The target is a PqqD family protein from Actinomycetota, possibly one domain of it.

Target sequence: MQGLPTLAAMAAHPAQVPRLDITETDDGLVVFQPETRRVHHLNVTAALIFELCTGANSDEQIVALVQQAFGLDEAPTAEVATVMASLRAEQLIA

Starting nanobody, numbered sequentially along the chain: DVQLQESGGGLVQAGGSLRLSCAASGSILSLFVVGWWRQAPGKEREFVARILVGGIIQLADSVKGRFTISIDSAENTLALQMNRLKPEDTAVYYCFARSLGAYWGQGTQVTVSS

Structure prediction before any mutation:
Amino acid sequence: MQGLPTLAAMAAHPAQVPRLDITETDDGLVVFQPETRRVHHLNVTAALIFELCTGANSDEQIVALVQQAFGLDEAPTAEVATVMASLRAEQLIA
Amino acid sequence: DVQLQESGGGLVQAGGSLRLSCAASGSILSLFVVGWWRQAPGKEREFVARILVGGIIQLADSVKGRFTISIDSAENTLALQMNRLKPEDTAVYYCFARSLGAYWGQGTQVTVSS
Repeated sequence: MQGLPTLAAMAAHPAQVPRLDITETDDGLVVFQPETRRVHHLNVTAALIFELCTGANSDEQIVALVQQAFGLDEAPTAEVATVMASLRAEQLIA
Repeated sequence: DVQLQESGGGLVQAGGSLRLSCAASGSILSLFVVGWWRQAPGKEREFVARILVGGIIQLADSVKGRFTISIDSAENTLALQMNRLKPEDTAVYYCFARSLGAYWGQGTQVTVSS
């Protein structure tokens, strides 16, 4: 029935990996991965992108929300893509 | 700088309801994140609920189905409607916001008696 995601839709909706320990800081987030014992420091931009990775937003929707939040004249497509690639490489989002 | 001021805390019987409000000194809709955290005696501060840019709502599992978070843009306030309150909901509730910096209110006490 309706509601089963396609393979492309699953890949296009990034989500935080489970069981991360997230702490608010003055200028972003500190994310601890218990399973690897790694600590990641996310600046304001990376923190916002990471938080928008809920599994419900496409890459394009994340770009639009970041544009809105920072009041940017142009869509920050390349910057968001770079940050997303880094978050995937660090195994913080899937 | 954003100044946050909570109100609406108090003493309430288990099963009861309270509505918390948080007034912000700047436009609340311009913030990246607004939300509520709480701290019970002897425990660390814990997440309760937040609204992200775009209106994305997230709640802690322990409060889903009982608490509702909303923004009143006309009053420029963040609200937390707390229903079916339990003794374990007893805590100081803090309004929180993040944009380029992180901002905390002074907190409001909620006490739920059995």

All structures and binding effects described here come from prediction rather than measurement.

## Variant 1: positions 32, 50, 101

With p.Phe32His, p.Arg50Pro and p.Gly101Asp, predicted binding drops sharply, and no reliable complex emerges. In the starting nanobody, Phe32 in CDR1 covers target Val44, Leu48, Ala69 and Phe70, while Arg50 in CDR2 forms a salt bridge with target Glu51. Histidine is more polar, proline cannot pair with an acid, and Asp101 adds negative charge near target Asp26. Any of these could contribute, and the start remains the reference.

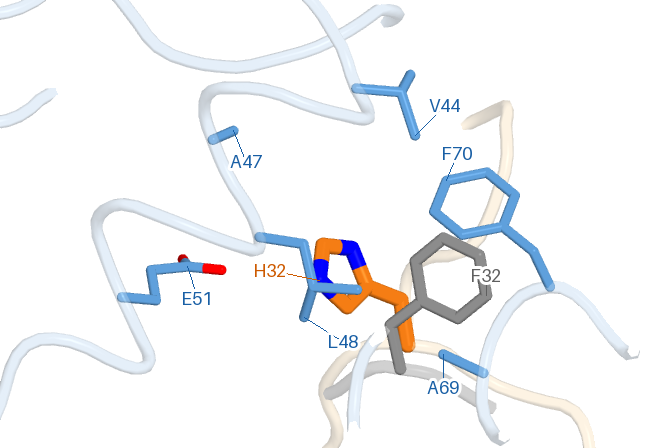
p.Phe32His overlaid on the earlier pose near target Val44, Leu48 and Phe70, with the old side chain gray, the new orange and target residues blue. Dashes in these pictures mark polar contacts in a single prediction; the text follows the consensus of the predictions, so the two can differ.

## Variant 2: positions 33, 50, 55

For p.Val33Lys, p.Arg50Tyr and p.Gly55Arg, modelled association is favored over the reference. Tyr50 gives up the salt bridge to target Glu51, but Lys33 reaches both Glu51 and Glu24, which valine could not. Arg55 rests on target Leu65 and hydrogen-bonds to Gln68, and binder Arg98 gains backbone hydrogen bonds to target Thr25 and Gly28. Together these seem to outweigh some lost packing by binder Phe32 and Val53. All three substitutions carry forward.

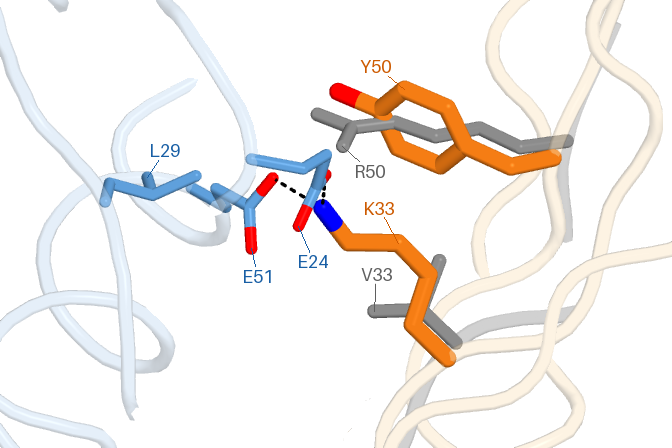
p.Val33Lys and p.Arg50Tyr with target Glu24, Leu29 and Glu51.

## Variant 3: position 54

p.Gly54Tyr is computed to bind more tightly. Glycine made no lasting contact from this CDR2 position, whereas the ring lies against target Gln68. Binder Phe32 and Leu52 also settle onto target Leu48, and Lys33 onto Glu51, although Arg55 leaves Leu65. A snugger fit against the target's helical surface probably explains the gain, and this becomes the reference.

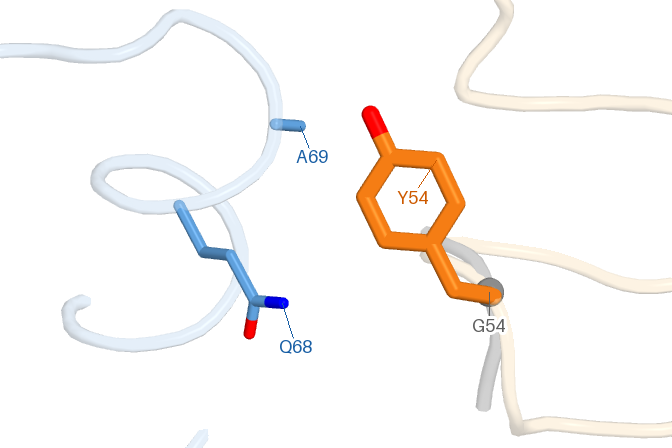
p.Gly54Tyr with target Gln68 and Ala69.

## Variant 4: position 100

The model suggests that p.Leu100Tyr leaves affinity far lower. Either side chain packs against target Phe70 from CDR3, and binder Tyr54 even gains a hydrogen bond to Gln68. However, binder Phe32 and Leu52 both lose target Leu48, so the larger ring may shift the nanobody off that hydrophobic contact. Leu100 stays.

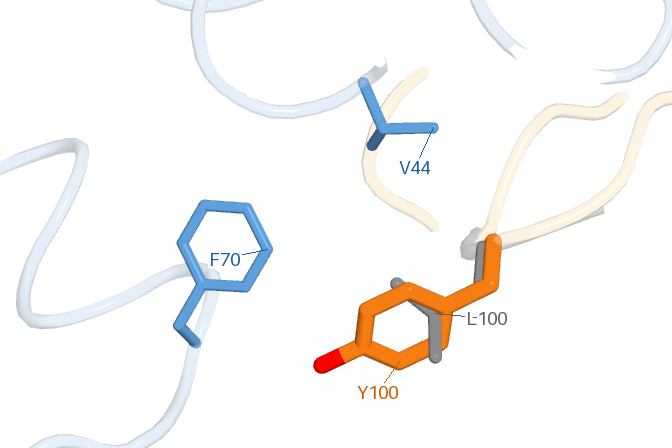
p.Leu100Tyr with target Val44 and Phe70.

## Variant 5: positions 50, 52, 53

Combining p.Tyr50Phe, p.Leu52Arg and p.Val53Tyr makes the predicted hold much looser, with no dependable binding mode. In the reference, binder Leu52 sits on target Leu48, Glu51 and Leu52, and Val53 on Leu65, Gln68 and Ala69. Charge and bulk at these fitted positions are likelier culprits than the hydroxyl lost from Tyr50, though none is isolated.

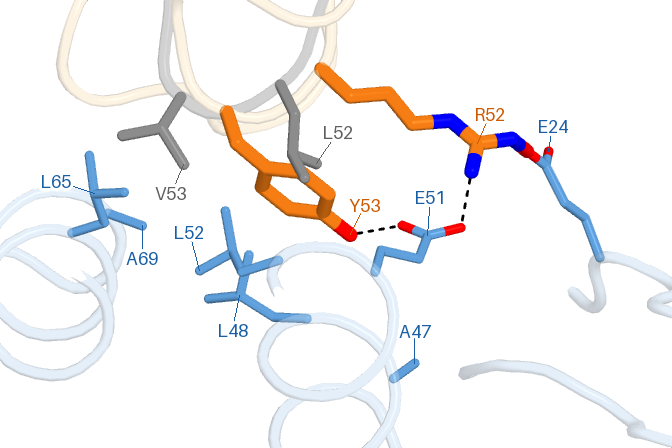
p.Val53Tyr and p.Leu52Arg with target Leu48, Glu51, Leu52, Leu65 and Ala69.

## Variant 6: position 58

p.Gln58Glu is roughly affinity-neutral in the prediction. Both side chains only graze target Thr54, so the added charge apparently has little to act on. The reference keeps Gln58.

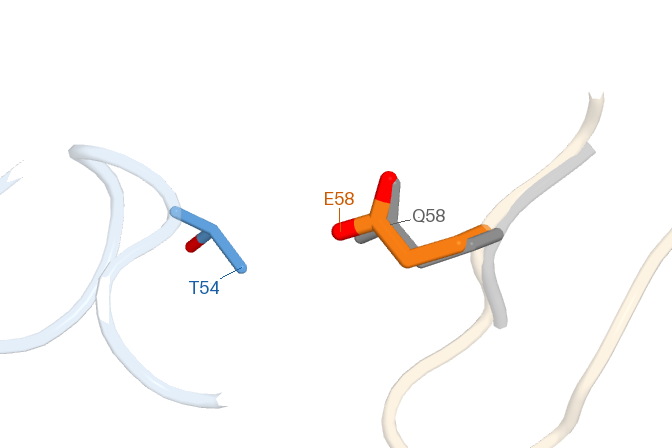
p.Gln58Glu beside target Thr54.

## Variant 7: positions 33, 55, 58

With p.Lys33Val, p.Arg55Gly and p.Gln58Glu, predicted binding falls steeply, and the nanobody cannot be placed reliably. The side chains bridging target Glu24 and Glu51 and hydrogen-bonding to Gln68 are both gone. The start also had Val33, but there Arg50 paired with Glu51, a job Tyr50 cannot do. Since Glu58 alone was neutral, the two reversions are the likely cause.

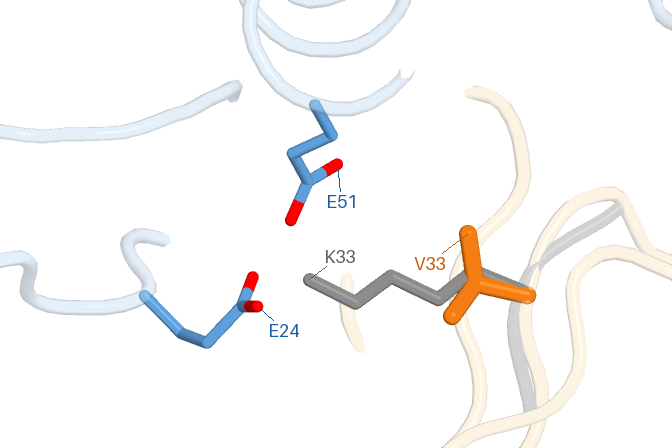
p.Lys33Val overlaid on the earlier pose near target Glu24 and Glu51.

## Variant 8: position 99

For p.Ser99Trp, modelled association is disfavored relative to the reference. The CDR3 serine only brushes target Val44, while tryptophan packs against Ala69. That added contact does not explain the decline, and Ser99 stays.

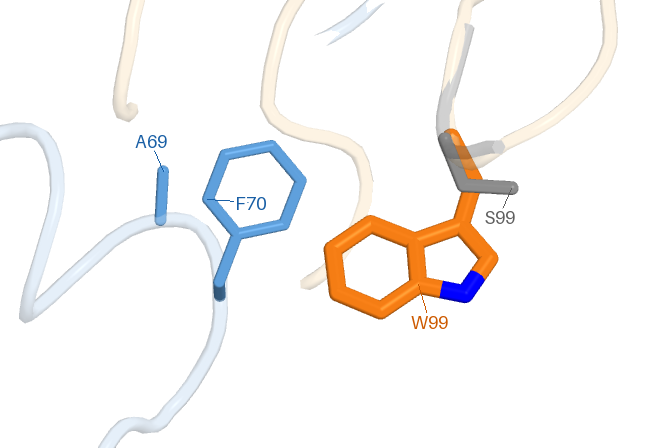
p.Ser99Trp with target Ala69 and Phe70.

## Variant 9: positions 50, 52, 102

p.Tyr50Arg, p.Leu52Ile and p.Ala102Lys together give much weaker computed binding. Lys102 forms a salt bridge with target Asp26, but Arg50 fails to recover its original one with Glu51, perhaps because Lys33 now serves that acid. Ile52, branched nearer the backbone than leucine, only skims target Leu48, Glu51 and Leu52. Binder Arg55 also loses Gln68, and Arg98 loses Gly28. One new ion pair apparently cannot offset all this.

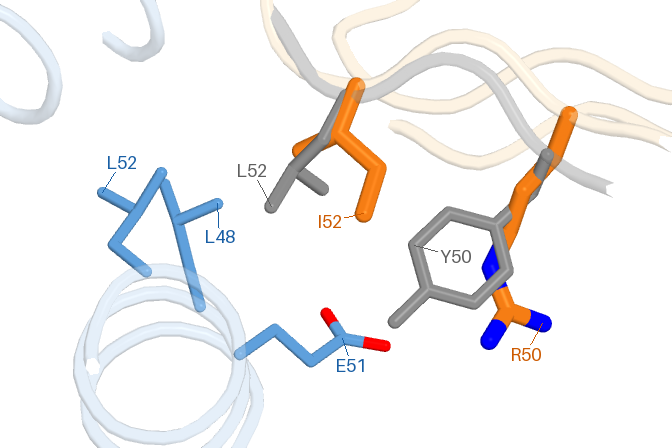
p.Leu52Ile and p.Tyr50Arg with target Leu48, Glu51 and Leu52.

## Variant 10: positions 32, 52, 54

The model puts affinity far below the reference for p.Phe32Val, p.Leu52Phe and p.Tyr54Phe. Of phenylalanine's hydrophobic partners on the target, the smaller Val32 keeps only Leu48. Binder Phe52 loses target Leu52, and Phe54 scarcely reaches Gln68. Although Tyr50 gains a hydrogen bond to target Glu24, the pattern suggests that side-chain shape matters here as well as hydrophobicity.

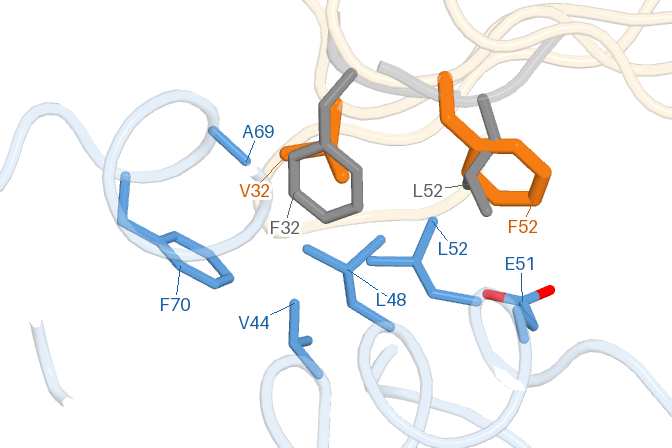
p.Phe32Val and p.Leu52Phe with target Val44, Leu48, Leu52 and Phe70.

## Variant 11: positions 52, 54, 102

Introducing p.Leu52Thr, p.Tyr54Asn and p.Ala102Met greatly loosens the predicted hold, leaving no trustworthy complex. Smaller polar residues replace the leucine on target Leu48 and the ring on Gln68, plausibly thinning the CDR2 packing. Methionine also adds bulk where alanine met target Asp26.

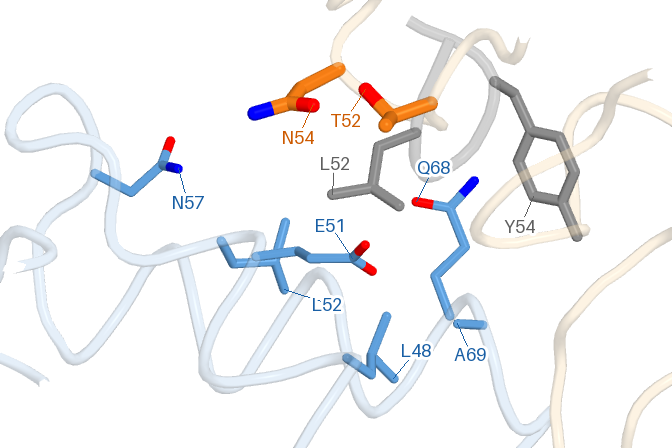
p.Leu52Thr and p.Tyr54Asn with target Leu48, Leu52 and Gln68.

## Variant 12: positions 32, 54, 96

The set p.Phe32Ile, p.Tyr54Gly and p.Phe96Pro is predicted to be strongly affinity-reducing. Ile32 keeps target Leu48 and Phe70 but misses Val44 and Ala69. Gly54 loses the packing on Gln68, and Pro96 that on Glu24. Binder Arg98 also drops its backbone hydrogen bonds to target Asp26 and Gly28, possibly because proline reshapes the base of CDR3.

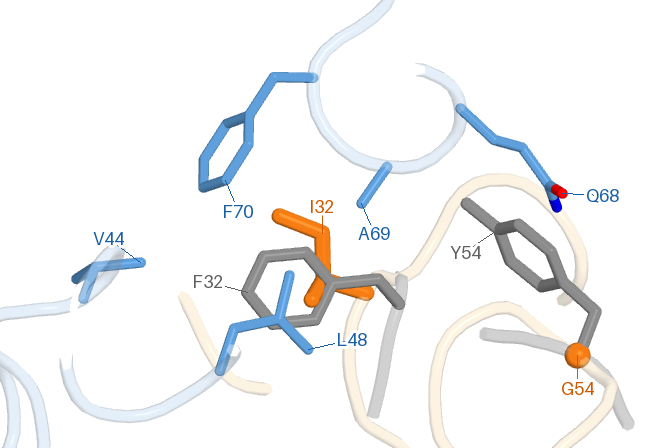
p.Phe32Ile and p.Tyr54Gly with target Val44, Leu48, Gln68 and Phe70.

## Variant 13: positions 31, 55, 58

With p.Leu31Phe, p.Arg55His and p.Gln58Glu, predicted binding increases. The contacts do not show why. Position 31 makes no stable target contact with either residue, His55 trades the hydrogen bond to target Gln68 for a light touch on Leu65, and Glu58 still grazes Thr54. The Arg55 hydrogen bond appears dispensable, and all three substitutions enter the reference.

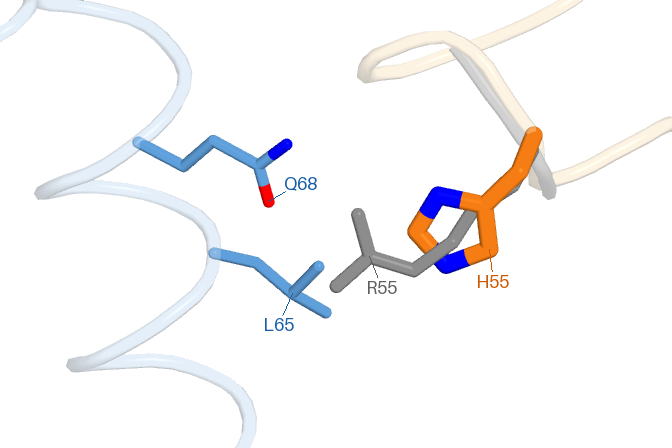
p.Arg55His with target Leu65 and Gln68.

## Variant 14: position 33

For p.Lys33His, modelled association is heavily disfavored, and no convincing complex forms. Histidine is shorter than lysine and mostly uncharged at neutral pH, so it probably cannot bridge target Glu24 and Glu51. This single substitution is the clearest evidence for the importance of Lys33, which stays.

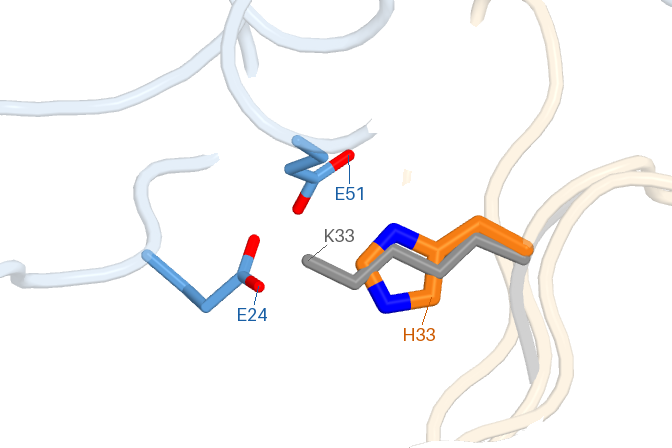
p.Lys33His with target Glu24 and Glu51.

## Variant 15: positions 32, 54, 98

Computed binding is far weaker with p.Phe32Trp, p.Tyr54Phe and p.Arg98Pro, and the placement is uncertain. In the reference, Arg98 pairs with target Glu24 and hydrogen-bonds to the backbone of Thr25, Asp26 and Gly28. Proline can do neither. Trp32 may also crowd the hydrophobic patch, and Phe54 lacks the hydroxyl, so the cause cannot be singled out.

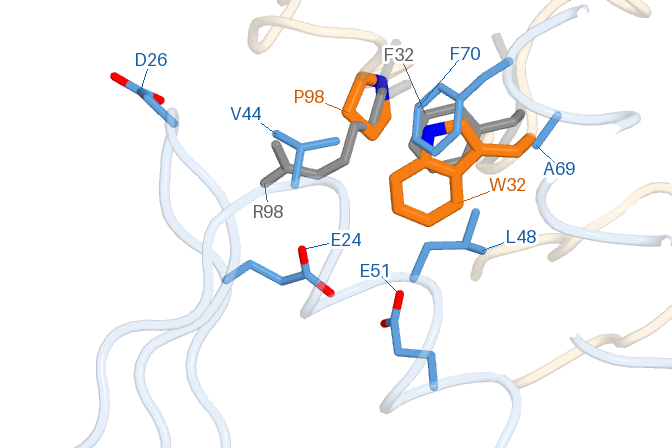
p.Phe32Trp and p.Arg98Pro with target Glu24, Asp26, Leu48 and Phe70.

## Variant 16: positions 32, 54, 98

The model suggests that p.Phe32Leu, p.Tyr54Trp and p.Arg98Ile leave affinity much lower, with no credible binding mode. Isoleucine avoids proline's backbone constraint but still offers the target's acidic loop no charge or side-chain hydrogen bonds. Leu32 also removes a ring from the hydrophobic patch, while Trp54 enlarges the one beside target Gln68.

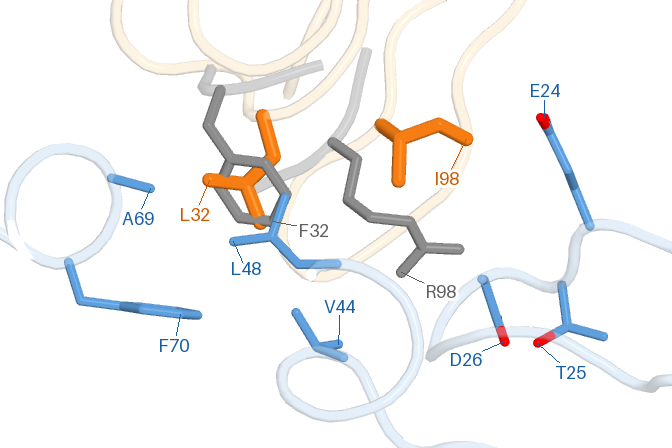
p.Phe32Leu and p.Arg98Ile with target Glu24, Asp26, Leu48 and Phe70.

## Variant 17: positions 33, 53, 56

p.Lys33Ile, p.Val53Pro and p.Ile56Phe loosen the predicted hold severely, and the complex cannot be modelled with confidence. Losing the lysine's salt bridges to target Glu24 and Glu51 could suffice. Binder Val53 and Ile56 both rest on target Leu65, where proline and a bulkier ring may also disturb the fit.

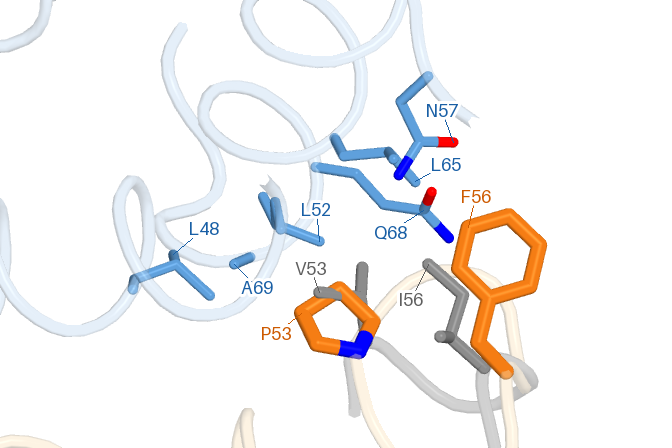
p.Val53Pro and p.Ile56Phe overlaid on the earlier pose near target Leu65, Gln68 and Ala69.

## The resulting design

Variant 13 is the best overall, with a confidently modelled interface and far stronger predicted binding than the start. It carries p.Leu31Phe, p.Val33Lys, p.Arg50Tyr, p.Gly54Tyr, p.Gly55His and p.Gln58Glu.

Final sequence: DVQLQESGGGLVQAGGSLRLSCAASGSILSFFKVGWWRQAPGKEREFVAYILVYHIIELADSVKGRFTISIDSAENTLALQMNRLKPEDTAVYYCFARSLGAYWGQGTQVTVSS

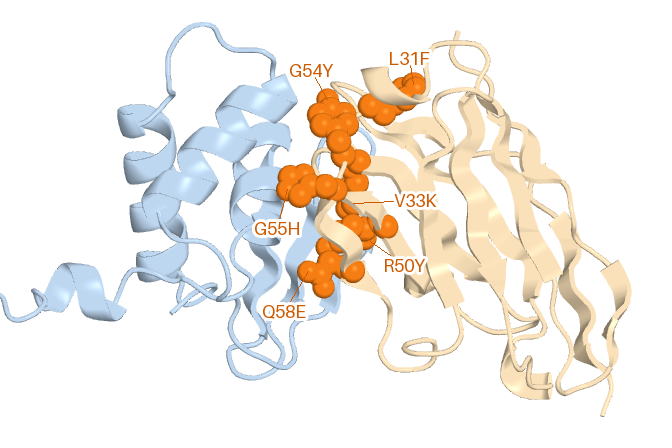
The final complex, with the target pale blue, the binder pale orange and side chains differing from the start as orange spheres.

The predictions favor long, positive side chains facing the target's acids: binder Lys33 bridging Glu24 and Glu51, and Arg98 pairing with Glu24 while gripping the neighboring loop backbone. Binder Phe96 and framework Trp37 and Trp104 pack around that same Glu24.

On the target's helices, they favor fitted hydrophobic residues: binder Phe32 over Val44, Leu48, Ala69 and Phe70, Leu52 against Leu48, Val53 and Ile56 against Leu65, and Tyr54 along Gln68. Position 58 accepts glutamine or glutamate.

The models argue against histidine at binder position 33, tryptophan at 99 and tyrosine at 100. Every variant replacing Phe32, Leu52 or Arg98 also fares badly, though always alongside other substitutions. Above all, avoid gaining one new contact at the expense of the existing salt bridges and packing.